Q: What is the target?

A: It is a HAD-superfamily hydrolase from Halalkaliarchaeum desulfuricum, possibly just one domain of it.

Q: Here are the sequences.

Target: MDGVLLRGRETEPWVYARAADYVIEELDLSPSDPQRELLRKHRCDEEIVAVCETLGVSLETFWERKEAHASRIENRRIRDGERTPFEDAEAVFELARDRQLGVVSNNRHETVEFVAEYLEFDEVLEYVRGRDPTVEAFRQLRKPNPHYIFEALASLDNSDGWYVGDRPKDMLAAERAGLDGIFLRRTFNQKETPDVEPTHEIDSLYELKTVLPPENDDC

Starting minibinder: PPPGLTPGMQAAREEYRRIRAEELAEDGGEGFRRALARRLRNDPVLAELYDDSDLSDAELRRLQEQ

Where does the binder sit?

A: Its short strand pairs with two target strands, while its helices and loops lie against the surrounding surface. All structures and outcomes here are computed, so experiments could tell a different story.

Q: What happens in the trial of L5F+R17L+L63H+Q64K, with the starting design as the parent?

A: Predicted binding is much weaker, and no reliable pose emerges. In the parent, Leu5 touches target Leu119, Arg17 pairs with target Glu123, and Leu63 and Gln64 meet target Gln140 and Arg176. No single mutation can be blamed.

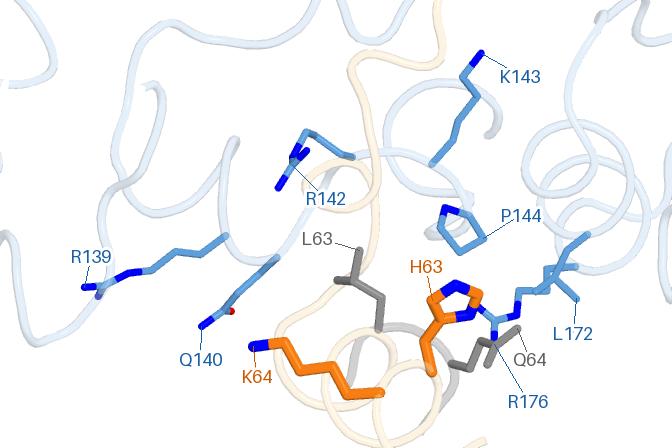
L63H+Q64K overlaid on the parent's pose near target Gln140 and Arg176, with old side chains gray, new ones orange and target residues blue. Here and below, any dashes link polar atoms that lie close in one sampled model; the discussion ignores those that don't recur across predictions.

Q: And Y50F?

A: It is a better predicted binder and becomes the parent. The loop residue Tyr50 hydrogen-bonds to target Glu74, Arg83 and Asn107. Phe50 lacks the hydroxyl but still rests against target Leu6 and Arg83, and adds Ile78. The ring may matter more here than its polar tip.

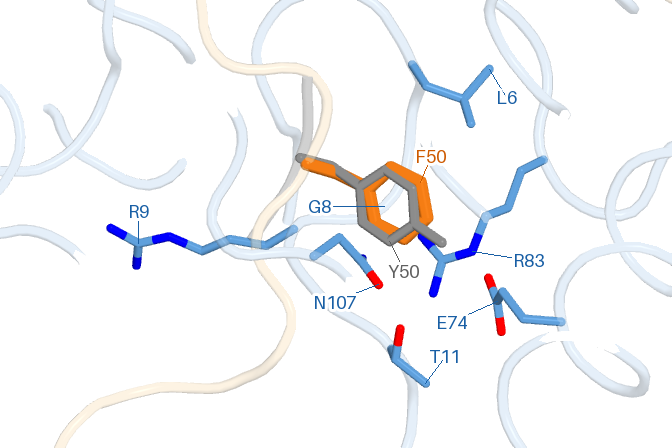
Y50F beside target Leu6, Glu74, Arg83 and Asn107.

Q: How does P3E+L5R+E59Y fare?

A: It scores far below the parent and cannot be placed with confidence. The binder's Pro3 and Leu5, which touch target Tyr118 and Leu119, become charged, and Glu59 gives up the charge that pairs with target Arg142. Any of these could contribute.

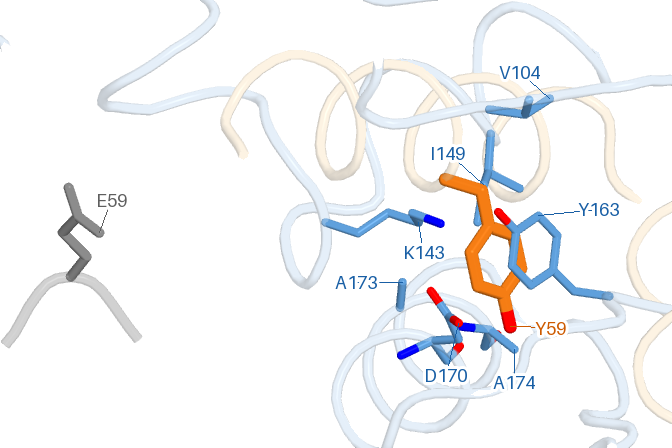
E59Y overlaid on the parent's pose, with target Lys143, Tyr163 and Asp170.

Q: What about D43N+A47R+F50Y+D51R?

A: The calculation strongly disfavors it, leaving the pose uncertain. Binder Asp51 forms salt bridges with target Arg167 and Lys169, which arginine would probably repel. A47R also puts a bulky charge in the paired strand, though neither effect is isolated.

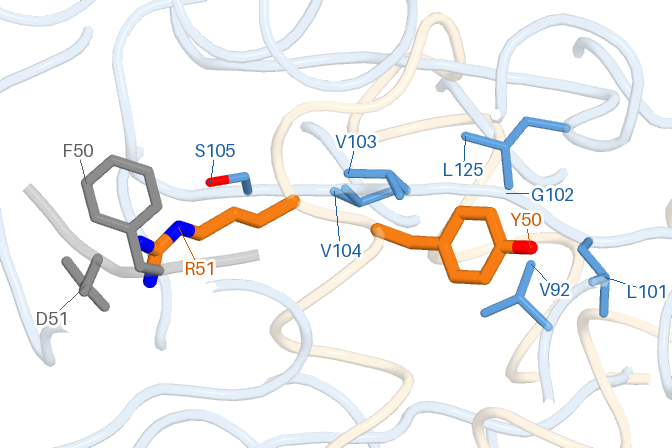
F50Y+D51R overlaid on the parent's pose, with target Val103, Val104 and Ser105.

Q: And M9V+A47F+E48D?

A: The set is predicted to be tolerated, with little change, and the parent stays. On the strand, Phe47 adds packing against target Leu5, Leu101, Val164 and Leu208. In the first helix, Val9 loses target Pro85 and Phe93. The shorter Asp48 keeps the salt bridge to target Lys143 but drops hydrogen bonds to Ser105 and Asn106. Gains and losses may cancel.

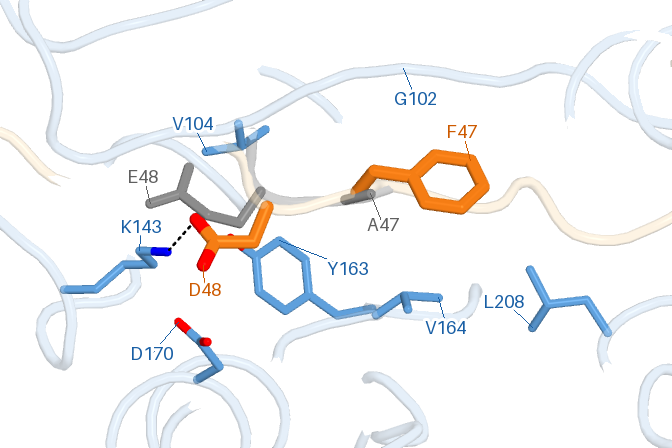
A47F+E48D among target Lys143, Val164, Asp170 and Leu208.

Q: What does P3L+V45Q+L46G+L60F do?

A: It makes a far poorer predicted binder, without a dependable pose. The binder's strand residue Val45 nestles against target Leu101 and Trp162, and Leu46 against Val104 and Tyr163. Polar glutamine and flexible glycine plausibly undermine that strand, although the other mutations may contribute.

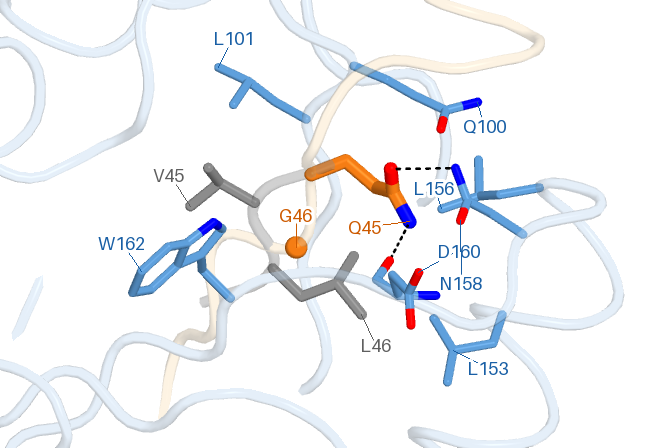
V45Q+L46G near target Leu101, Leu156 and Trp162.

Q: And A47L alone?

A: It scores about level with the parent, which is kept. Leu47 retains alanine's backbone bonds to target Gly102 and Val104 and adds contact with Val4 and Val164. There seems to be room here, but leucine brings no clear gain.

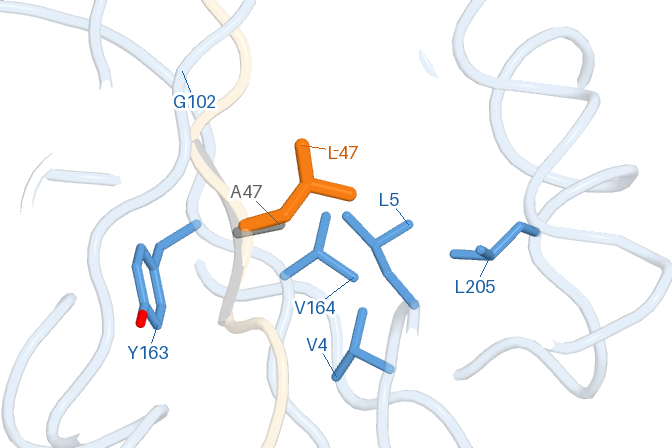
A47L beside target Val4, Gly102 and Val164.

Q: How about R13M+R38M+V45A+L49G?

A: This is predicted to be severely damaging, and no trustworthy pose results. It removes the binder's salt bridges from Arg13 to target Glu120 and from Arg38 to target Asp98. It also trims Val45 and strips the Leu49 side chain from among target Leu5, Val103, Val112 and Val115. Lost hydrophobic packing is one plausible cause.

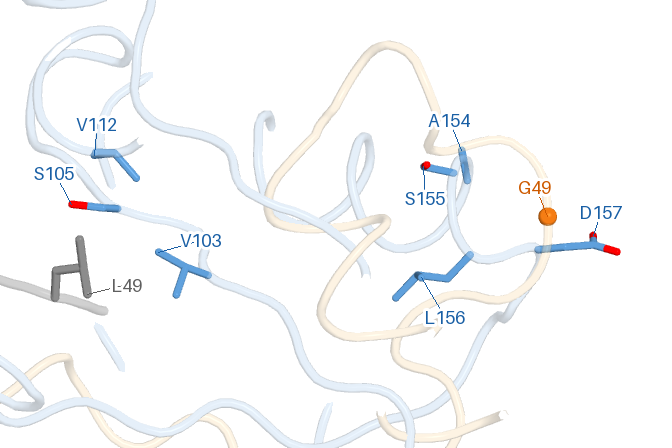
L49G overlaid on the parent's pose, with target Val103, Ser105 and Val112.

Q: What about D57Y?

A: Predicted binding is much weaker, and the placement is unreliable. Asp57, in the binder's third helix, has no consistent target contact, so the contacts offer no explanation.

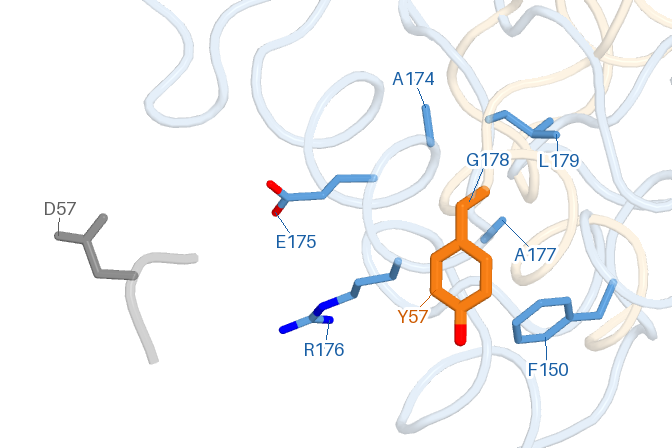
D57Y overlaid on the parent's pose, with target Glu175, Arg176 and Leu179.

Q: And P2N+R13L+D57Y?

A: The calculation favors it, and it becomes the parent. Where Pro2 only grazes the target, Asn2 hydrogen-bonds to target Glu120 and the Tyr118 backbone. Leu13 keeps arginine's contact with target Phe93 without the salt bridge. Tyr57 lies against target Pro144, Pro168 and Leu172 and hydrogen-bonds to Asp195. Since D57Y alone scores far below the same parent, its effect apparently depends on the accompanying mutations.

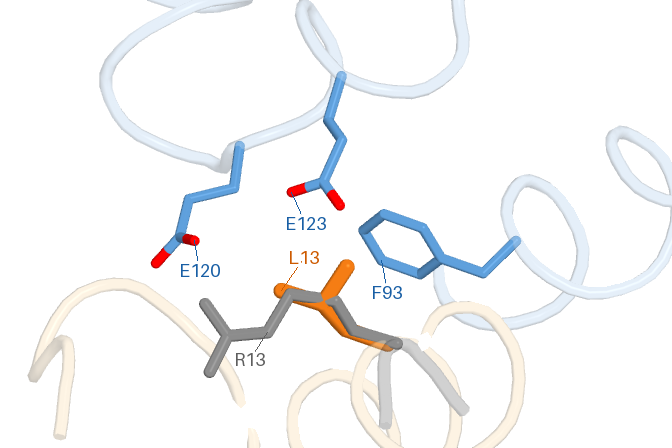
R13L beside target Phe93, Glu120 and Glu123.

Q: How does M9V+Y16Q+N42S+D43T do?

A: It is a poorer predicted binder. Val9 loses target Phe121, and Gln16 trades the ring's packing on target Arg97 for a bond to its backbone. The loop residues Ser42 and Thr43 form new hydrogen bonds, which perhaps cannot offset thinner packing along the first helix.

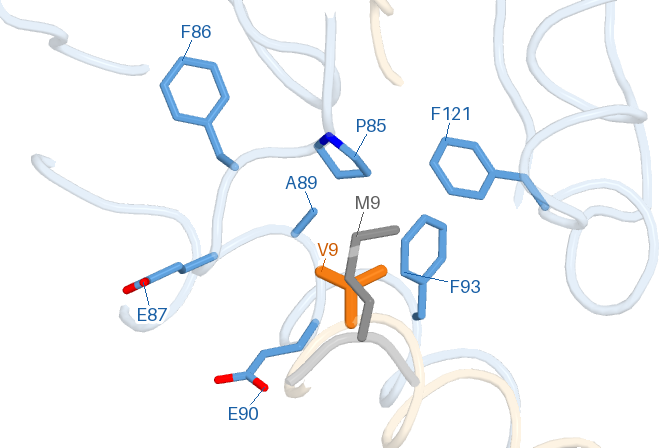
M9V among target Pro85, Ala89, Phe93 and Phe121.

Q: What about G4N+R39K+A47F+D52P?

A: Predicted binding is stronger, making this the parent. Phe47 reaches target Leu5, Leu101, Val164 and Leu208, a greasy pocket that alanine leaves unfilled. Asn4 hydrogen-bonds to target Tyr118, and Lys39 to the target Ala96 backbone. Pro52 gives up salt bridges with target Arg131 and Arg142 but rests on Asn106 and Asn107. The credit belongs to the set.

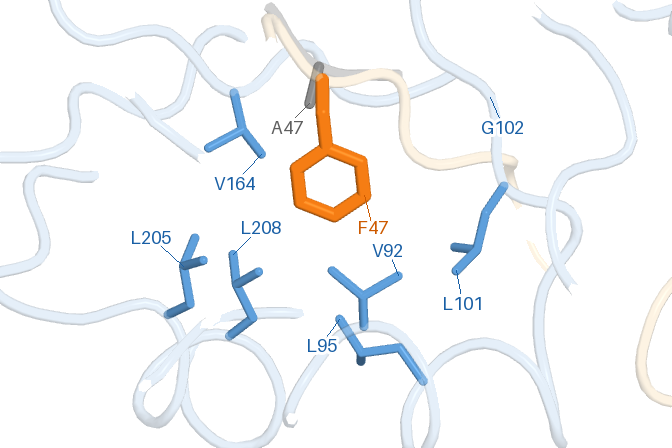
A47F among target Leu101, Val164 and Leu208.

Q: And E48I?

A: It scores far below the parent, and the pose shifts. Glu48, just past the binder's strand, pairs with target Lys143 and hydrogen-bonds to Ser105 and the Asn106 backbone. Ile48 loses these and touches target Val4 and Leu5 instead. With aspartate tolerated in an earlier combination, this suggests that a carboxylate helps hold the strand in place.

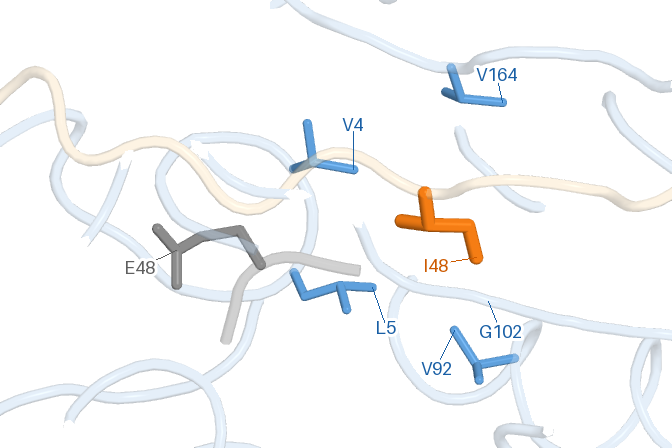
E48I near target Val4, Leu5 and Gly102, with the parent overlaid on the new pose.

Q: What does L13V+F47L+R61Q+L63V do?

A: The calculation disfavors it. Leu47 keeps target Val164 but loses Leu5, Leu101 and Leu208, and Val13 no longer reaches target Glu120. In the third helix, Gln61 and Val63 make no lasting contact, and the salt bridge from Arg61 to target Asp195 disappears. These losses probably add up.

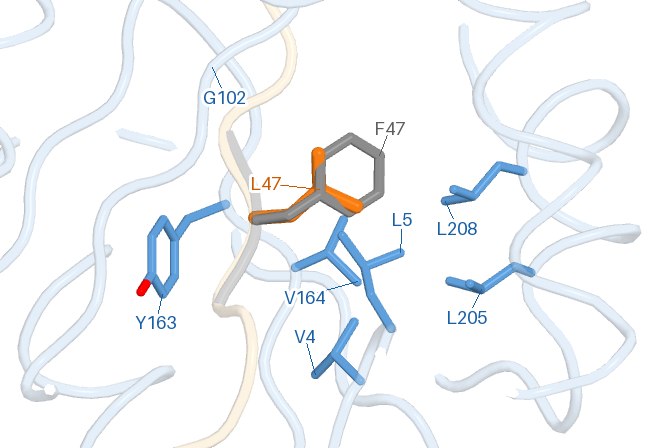
F47L near target Leu5, Val164 and Leu208.

Q: And M9W?

A: Predicted binding is weaker. Trp9 keeps methionine's partners, including target Phe93 and Phe121, and adds a hydrogen bond to the target Leu119 backbone. Elsewhere, binder Arg17 loses its salt bridge to target Glu120. The bulky ring may disturb its neighbors, but the contacts do not settle it.

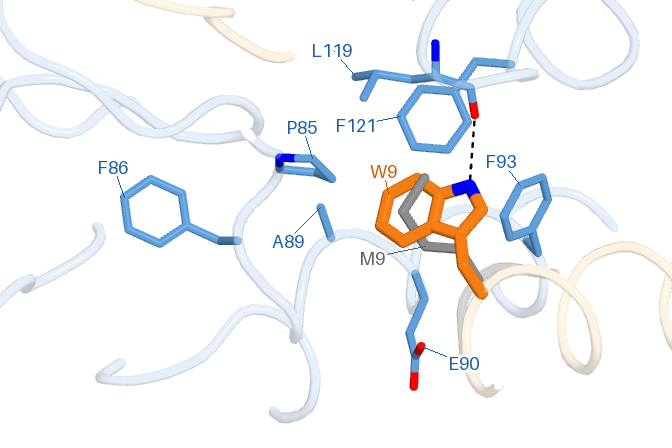
M9W among target Pro85, Phe93, Leu119 and Phe121.

Q: Which design is best overall?

A: The one carrying P2N+G4N+R13L+R39K+A47F+Y50F+D52P+D57Y, which scores far above the start and has a confidently predicted interface.

Its sequence: PNPNLTPGMQAALEEYRRIRAEELAEDGGEGFRRALARKLRNDPVLFELFDPSDLSYAELRRLQEQ

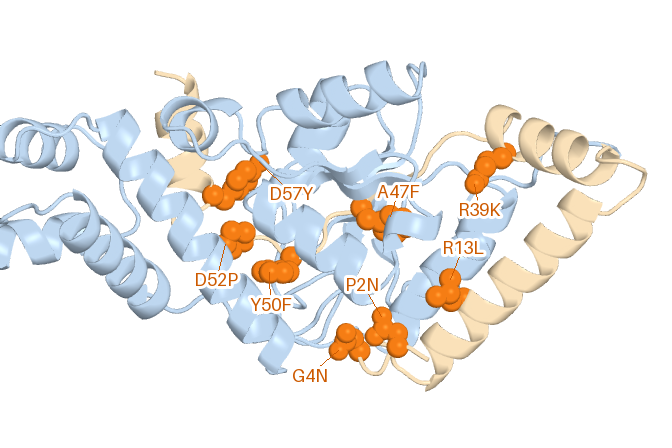
The final complex, with the target pale blue, the binder pale orange and side chains that differ from the start as orange spheres.

Q: What does this target want from a binder?

A: The predictions favor a strand paired with target Gly102, Val104, Trp162 and Val164, with hydrophobic side chains at binder positions 45, 46 and 49. Position 47 accepts alanine, leucine or phenylalanine, with phenylalanine reaching furthest. They favor an acid at 48 facing target Lys143, and phenylalanine over tyrosine at 50. The best design also keeps Asp51 near target Lys169.

On the flanks, the calculation favors methionine over tryptophan at binder position 9, against target Phe93 and Phe121. Asn2 and Asn4 near target Tyr118, and Tyr57 near target Pro144, are supported only in combinations.

Avoid isoleucine at 48 and D57Y on its own. On the weaker evidence of combined mutations, also avoid glycine at 46 or 49, arginine at 47 or 51, and shrinking several contacting side chains at once.